Student: The site on this target features a loop proline flanked by an arginine and a leucine. What meets it?

Tutor: A nanobody, directed at the sulfur carrier protein ThiS from Actinomycetes. Every structure and binding effect here is computed, not measured.

Student: The target sequence is MTATVNGEAYAPRDGETVLDLVAARLGRPLGPDGQPLDGGRLGVAVAVDRAVVPRGSWSRTALADGQHIDIVTAVQGG

The starting nanobody is QVQLQESGGGLVQAGGSLRLSCAASGSISSNYQGTWYRQAPGKQREWVATMNFYEYLYYASSVEGRFTLSRDNAKNTVYLQMNSLKPEDTAVYYCNLARGARQYWGQGTQVTVSS

Here is the predicted structure of the unmutated complex.
Amino acid sequence: MTATVNGEAYAPRDGETVLDLVAARLGRPLGPDGQPLDGGRLGVAVAVDRAVVPRGSWSRTALADGQHIDIVTAVQGG
Amino acid sequence: QVQLQESGGGLVQAGGSLRLSCAASGSISSNYQGTWYRQAPGKQREWVATMNFYEYLYYASSVEGRFTLSRDNAKNTVYLQMNSLKPEDTAVYYCNLARGARQYWGQGTQVTVSS
Repeated sequence: MTATVNGEAYAPRDGETVLDLVAARLGRPLGPDGQPLDGGRLGVAVAVDRAVVPRGSWSRTALADGQHIDIVTAVQGG
Repeated sequence: QVQLQESGGGLVQAGGSLRLSCAASGSISSNYQGTWYRQAPGKQREWVATMNFYEYLYYASSVEGRFTLSRDNAKNTVYLQMNSLKPEDTAVYYCNLARGARQYWGQGTQVTVSS
């Protein structure tokens, strides 16, 4: 059974984390604490199985088959 | 236990090239994120370049087009090829390897670019 990301099937790679997934989806380099290395804002939140994963935990949150992962764009101010 | 050793730094004239190496000893798995930072005297550490878990490459705008990341997984080594060096590239260069929650840092290697 694969995982889902925003409702679509996704096959996690061995050792892949929430940090890796978010960085790839945004096309942005992230440090281990989830900070964008290129200096901009990140603007997303993540939940796994309906539980929020704080940015500081992304690098230690492994992806696994059967998870329901949601990456939600934070509302741009305004 | 993993240890990182940076090498390849030195003194070079502007316009020259250097290749930095970051070799990991001990057991590490493949598919780690490799990042180079640098710190000039009196300045904050700045990000230089990253090869992520998927081997996608990202560069700071100040080095893009001049620096190239690569790696040799058989040797557990990440390389930073630095071409067209400028005096403003003078700094101690640090390597970071990360996998999951684990991070490893080297001691740094000095790069000095003379005008």

Tutor: Numbering is sequential, without any antibody scheme. Swapped residues belong to the binder, and those they touch belong to the target. Each mutant is compared with the parent, the best design so far.

Student: Take Ala98 to Phe and Gly100 to Tyr, in CDR3. Ala98 grazes Pro32, and Gly100 grazes Thr17 and Ser59. Is this a downgrade?

Tutor: No, a predicted upgrade, and the new parent. Phe98 packs against Leu19, Gly31 and Pro32, and Tyr100 against Thr17, probably filling empty space. The binder's Arg99 gains a salt bridge to Asp20, though its Ala101 loses a backbone hydrogen bond to Ser59.

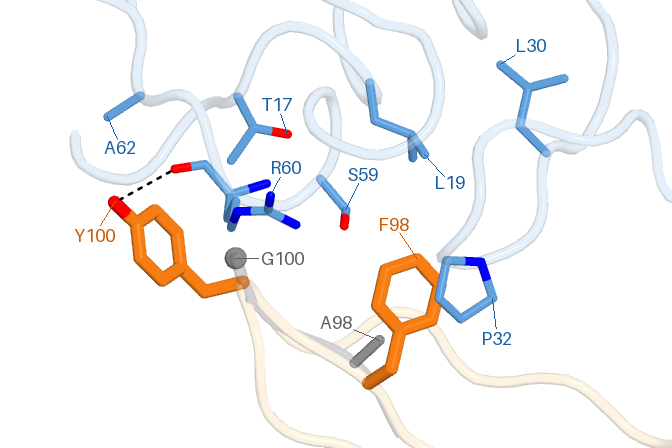
Gly100 to Tyr and Ala98 to Phe near Thr17, Leu19 and Pro32, with old side chains gray, new ones orange and target residues blue. Dashes in these pictures mark polar contacts in a single prediction; the text goes by what most predictions agree on, which may be fewer bonds.

Student: Next come Thr35 to Tyr, Phe53 to Leu, Tyr54 to Thr and Tyr58 to Phe. Thr35 grazes Leu37; in CDR2, Phe53 and Tyr54 cover Arg13, Glu16 and Asp20, and Tyr58 covers Gly27 to Pro29. Which way does binding go?

Tutor: Sharply downward in the prediction, with no reliable docking. Losing neighboring aromatic rings may remove too much packing.

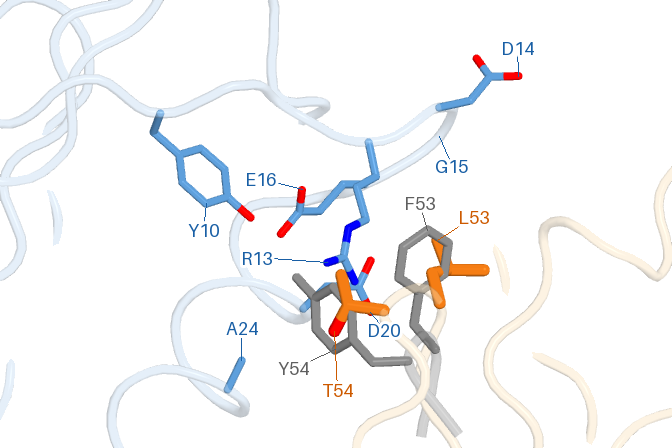
Tyr54 to Thr and Phe53 to Leu near Arg13, Glu16 and Asp20.

Student: Tyr54 hydrogen-bonds to Glu16, and Arg99 to Gly15's backbone. With Tyr54 to Lys and Arg99 to Tyr, is the complex more or less stable?

Tutor: Much less stable, as modelled, and its arrangement is uncertain. Arg99's salt bridge is forfeited, and lysine may sit poorly beside Arg13.

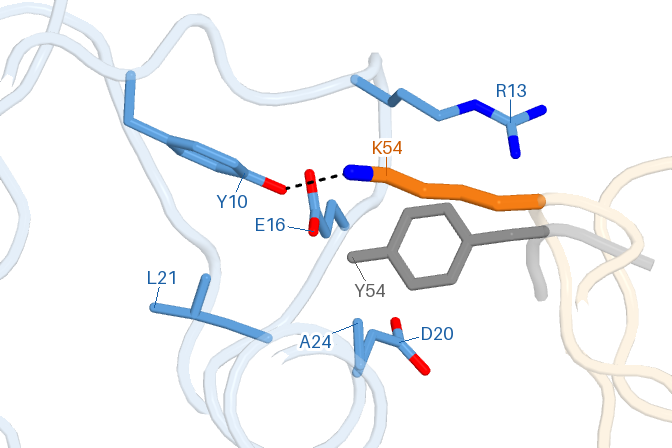
Tyr54 to Lys near Arg13, Glu16 and Asp20.

Student: Are Ile28 to Gly, Gly34 to Pro, Tyr54 to His and Tyr58 to His an upgrade? The first two, in CDR1, have no lasting contact; the tyrosines lie against Glu16 and Pro29 respectively.

Tutor: Yes, a predicted upgrade, and all are carried forward. His54 keeps the Glu16 hydrogen bond, His58 covers the same stretch, and the binder's Tyr56 now reaches Ala24. Smaller rings may fit better, or CDR1 may change shape; the contacts cannot say.

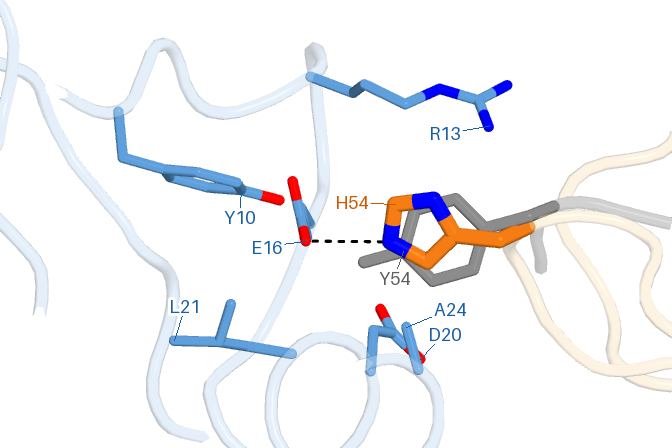
Tyr54 to His near Arg13, Glu16, Asp20 and Ala24.

Student: Explain the effect of Tyr56 to Glu, Arg99 to Ile, Tyr100 to Leu and Ala101 to Phe. Tyr56 touches Ala24, Arg99 pairs with Asp20, Tyr100 hydrogen-bonds to Gly15, and Ala101 grazes Ser59.

Tutor: They badly erode predicted binding. Phe101 reaches Thr17 and Arg60, but Ile99 and Leu100 lose contact and Glu56 hardly meets Ala24. Those greasy CDR3 side chains cannot hydrogen-bond, which may contribute.

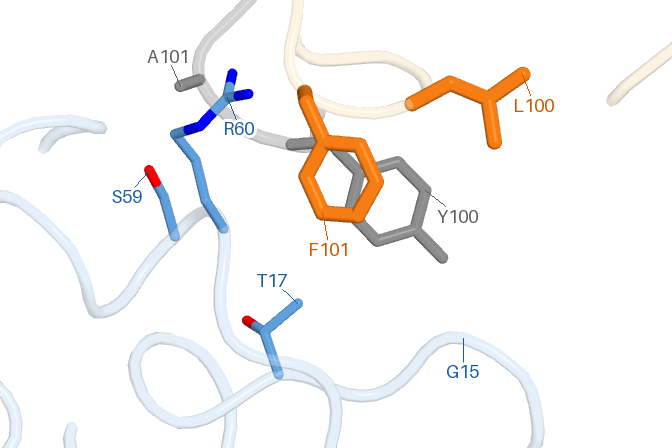
Ala101 to Phe and Tyr100 to Leu near Gly15, Thr17 and Arg60.

Student: Should His58 to Asn with Tyr100 to Asp bind worse? His58 spans Gly27 to Pro29, and Tyr100 rests on Gly15 and Thr17.

Tutor: Yes, it is expected to bind worse. Asn58 hydrogen-bonds to Gly27's backbone but leaves Arg28, and Asp100 merely brushes Ser59. The new bond apparently cannot repay the lost ring packing.

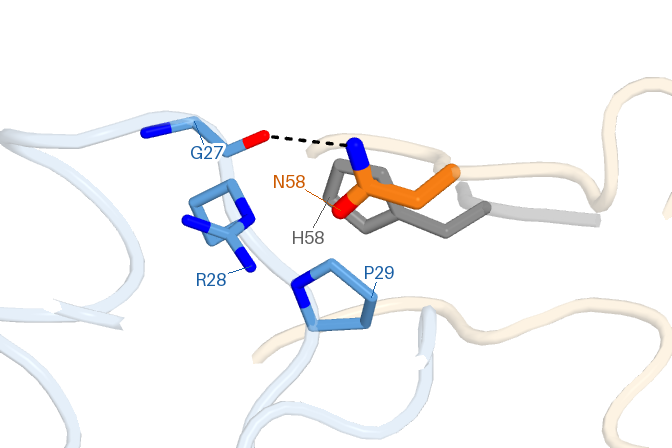
His58 to Asn beside Gly27, Arg28 and Pro29.

Student: Asn52 grazes Ala23 and Ala24, while Phe98 contacts Leu19, Gly31 and Pro32. Is Asn52 to Thr with Phe98 to Leu a downgrade?

Tutor: No, a computed upgrade, so this becomes the parent. Thr52 brushes Pro29, and Leu98 retains only Pro32. Arg99 loses its bonds, but Tyr100 now packs against Arg60 and hydrogen-bonds to its backbone, and Ala101 regains Ser59. Perhaps the smaller leucine lets CDR3 settle differently.

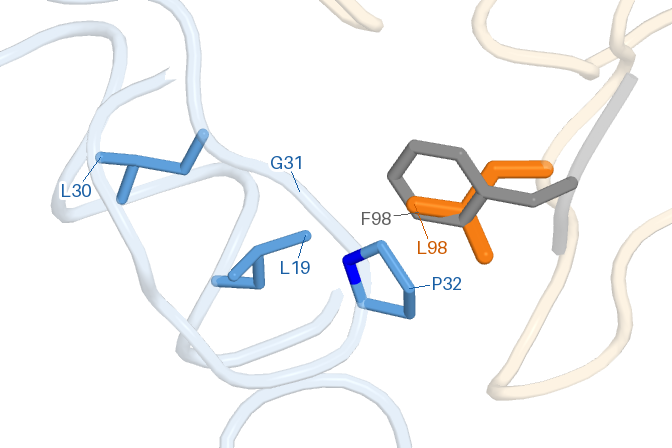
Phe98 to Leu near Leu19, Gly31 and Pro32.

Student: Where do Tyr56 to Pro and Tyr100 to Arg push binding? Tyr56 meets Ala24, and Tyr100 lies across Thr17, Arg60 and Ala62.

Tutor: Steeply downward, by prediction. Pro56 loses contact, Arg100 only skims the surface, and the binder's His54 leaves Asp20. Arg60 may repel the new positive charge.

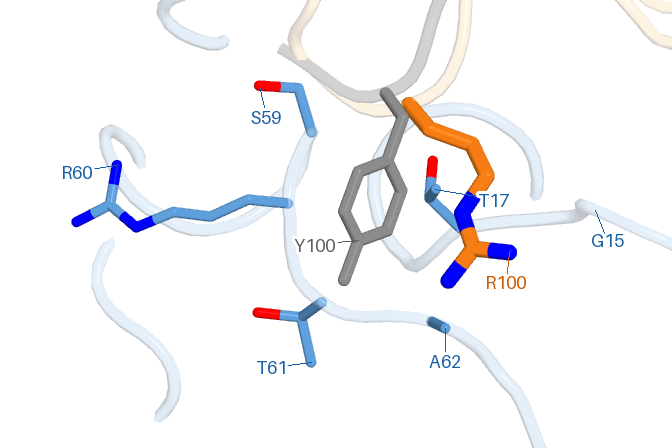
Tyr100 to Arg near Thr17, Arg60 and Ala62.

Student: Consider Thr50 to Ile, Phe53 to Tyr, His58 to Asn and Leu98 to Ile. Thr50 and His58 touch Pro29, Phe53 touches Gly15 and its neighbors, and Leu98 touches Pro32. More stable or less?

Tutor: Far less stable in the model, with no trustworthy placement. Even modest swaps may add up, but no culprit can be singled out.

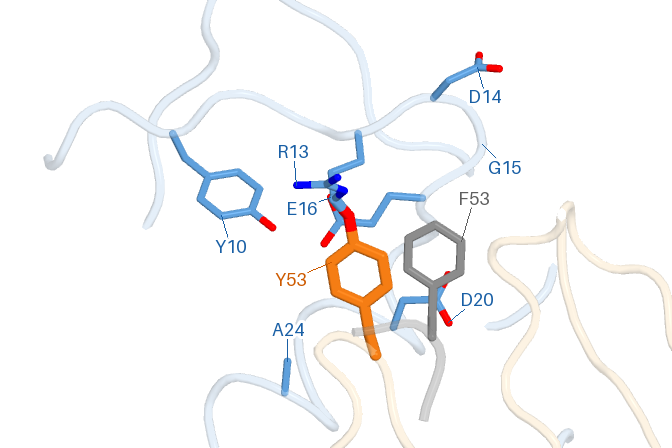
Phe53 to Tyr near Arg13, Gly15, Glu16 and Asp20.

Student: Leu98 and Gln103 both rest on Pro32. Is Leu98 to Ile with Gln103 to Met an upgrade?

Tutor: No, a large predicted downgrade. Both still touch Pro32, and Ile98 adds Gly31, yet Tyr100 loses Arg60. Isoleucine's branching near the backbone might distort the loop.

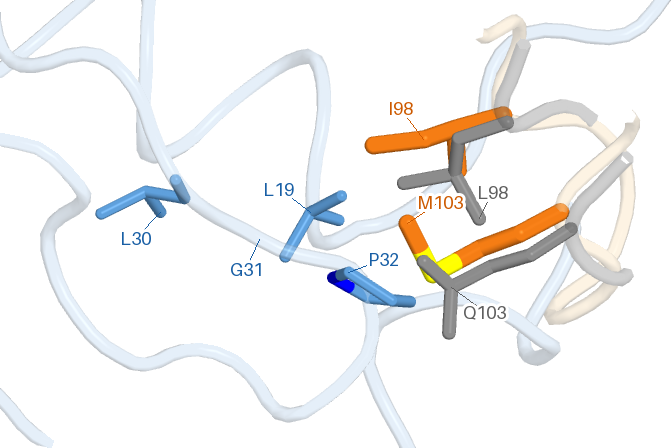
Leu98 to Ile and Gln103 to Met near Gly31 and Pro32.

Student: What do Phe53 to Gly and His58 to Arg do? The old rings cover the Glu16 patch and Gly27 to Pro29.

Tutor: They severely weaken predicted binding, and the binder shifts. Gly53 abandons the patch, and His54 loses Asp20 and Ala24. Arg58 forms a salt bridge with Asp38 but sits near the like-charged Arg28, which may offset that gain.

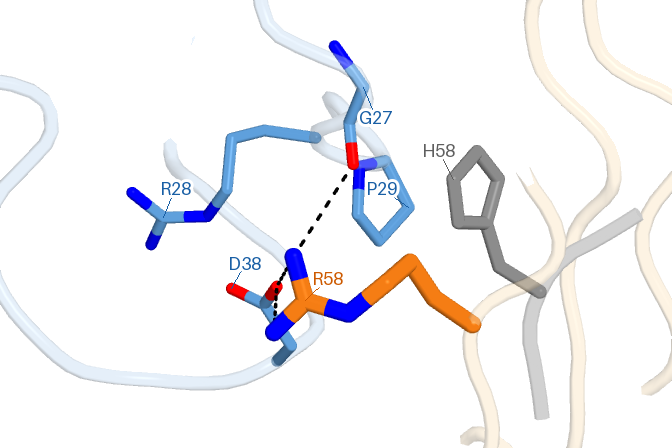
His58 to Arg near Arg28, Pro29 and Asp38.

Student: Should Phe53 to Ile with Leu98 to Gly bind worse? They start against the Glu16 patch and Pro32.

Tutor: Yes, far worse is the expectation, and no convincing complex emerges. Both loops probably lose packing at once.

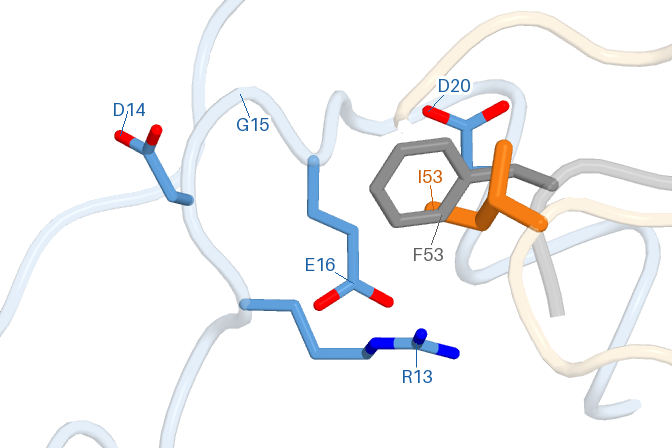
Phe53 to Ile near Arg13, Glu16 and Asp20.

Student: Asn31 grazes Asp14, and Tyr100 holds Arg60. Is Asn31 to Asp with Tyr100 to Ser a downgrade?

Tutor: Yes, a steep one in the prediction. Asp31 makes no lasting contact, perhaps repelled by Asp14. Ser100 just brushes Thr17 and Ser59, and seems too short to reach Arg60.

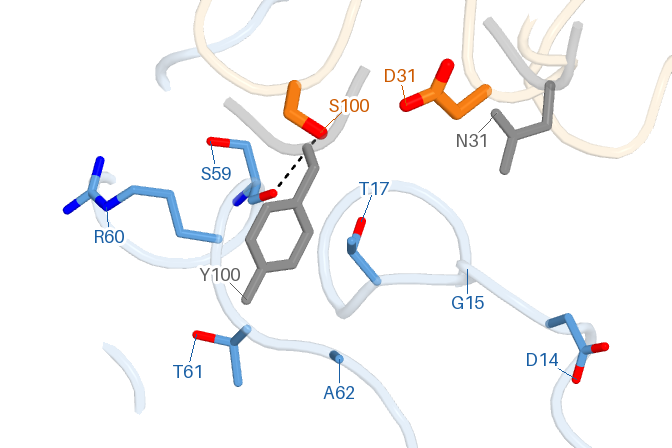
Tyr100 to Ser and Asn31 to Asp near Asp14, Thr17 and Arg60.

Student: Which way does binding move with Phe53 to Ser and Leu98 to Ile, again at the Glu16 patch and Pro32?

Tutor: Far downward, as computed, without a dependable pose. Serine presumably cannot replace the ring's broad face, and isoleucine may contribute too.

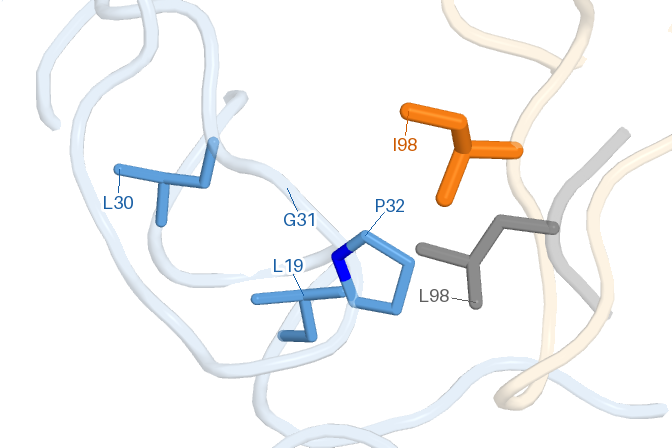
Leu98 to Ile near Gly31 and Pro32.

Student: Try Phe53 to Tyr, His58 to Leu, Leu98 to Gly and Tyr100 to Trp, whose partners include Glu16, Pro29, Pro32 and Arg60 respectively. How stable is that complex?

Tutor: Much less stable, by prediction. The docking is too uncertain for contacts to explain why.

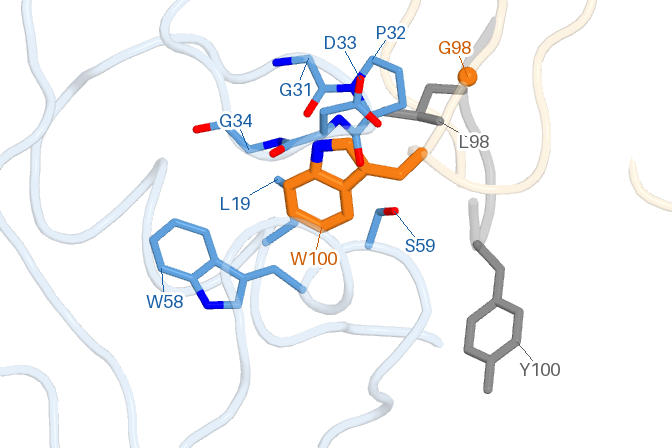
Tyr100 to Trp and Leu98 to Gly, overlaid on the parent's pose near Pro32, Trp58 and Ser59 of the target.

Student: Are Gln33 to Ser, Thr52 to Ser, Tyr56 to Asn and Tyr100 to Trp an upgrade? Gln33 and Tyr100 hydrogen-bond to the backbones of Leu30 and Arg60, Thr52 grazes Pro29, and Tyr56 meets Ala24.

Tutor: No, a modelled downgrade. Both serines lose contact, and Asn56 scarcely reaches Ala24. Trp100 still packs against Arg60 and Ala62, but both backbone bonds are gone, a plausible cost.

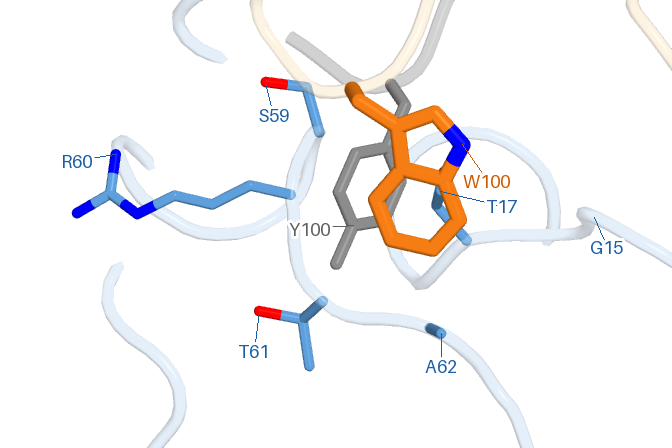
Tyr100 to Trp near Thr17, Arg60 and Ala62.

Student: His54 hydrogen-bonds to Arg13 and Glu16, and Tyr56 touches Ala24. How do His54 to Tyr and Tyr56 to Arg change binding?

Tutor: They reduce it in the prediction. Tyr54 bonds to Tyr10 and Glu16 but gives up the Arg13 bond and Asp20 packing, while Arg56 finds no steady partner. Either loss could matter.

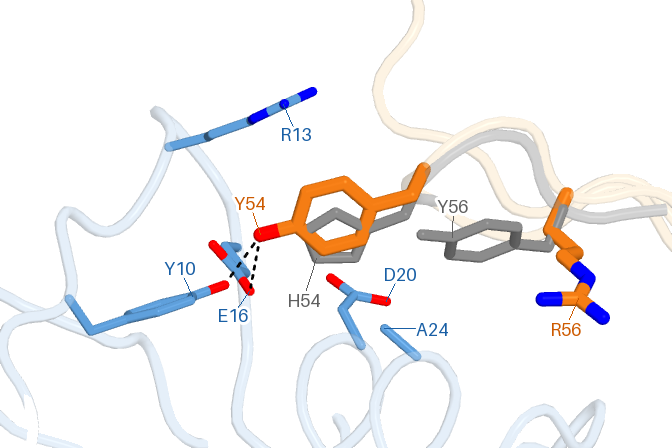
His54 to Tyr and Tyr56 to Arg near Tyr10, Arg13, Glu16 and Ala24.

Student: Thr52 grazes Pro29, and Phe53 covers Arg13, Gly15, Glu16 and Asp20. Should Thr52 to Ser with Phe53 to Leu bind worse?

Tutor: Yes, worse is predicted, although the binder's Asn31 gains a hydrogen bond to Asp14's backbone. Ser52 loses contact, and Leu53 keeps only Glu16 and Asp20, suggesting that leucine covers too little.

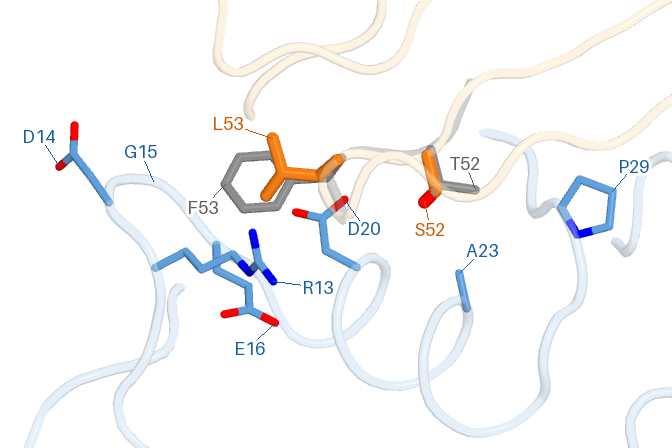
Phe53 to Leu and Thr52 to Ser near Glu16, Asp20 and Pro29.

Student: Which design comes out best?

Tutor: The parent carrying Gly28, Pro34, Thr52, His54, His58, Leu98 and Tyr100. It has a confidently modelled interface and is predicted to bind far better than the start. Its sequence is QVQLQESGGGLVQAGGSLRLSCAASGSGSSNYQPTWYRQAPGKQREWVATMTFHEYLHYASSVEGRFTLSRDNAKNTVYLQMNSLKPEDTAVYYCNLLRYARQYWGQGTQVTVSS

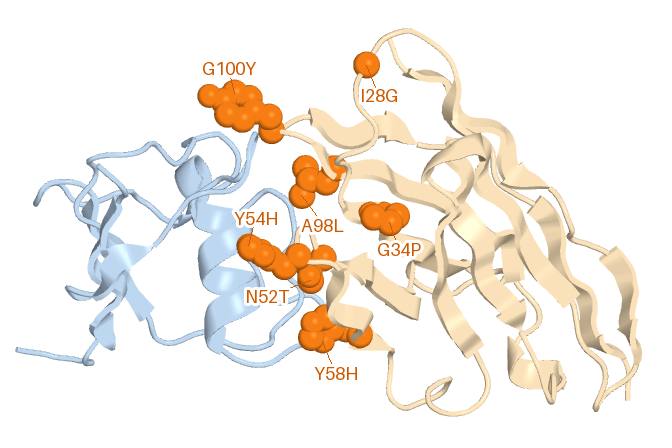
The final complex, with the target pale blue, the binder pale orange and side chains that differ from the start as orange spheres.

Student: So what does this target want?

Tutor: Swaps always come in groups here, so individual credit is tentative. The predictions favor rings in the binder's CDR2: Phe53 and His54 over the target's Arg13, Glu16 and Asp20, Tyr56 on Ala24, and His58 on Pro29, which the binder's Trp47 and Thr50 also contact. In CDR3 they favor Leu98 and Gln103 against Pro32, and Tyr100 both packing and hydrogen-bonding at Arg60. The binder's Gln33 and Ala101 add bonds to the target's backbone.

They disfavor replacing Phe53 or Tyr100, putting isoleucine or glycine at 98, and placing charges at 54, 56, 58 or 100. Although the site is rich in charged residues, the models favor well-fitted rings and backbone hydrogen bonds over added charge.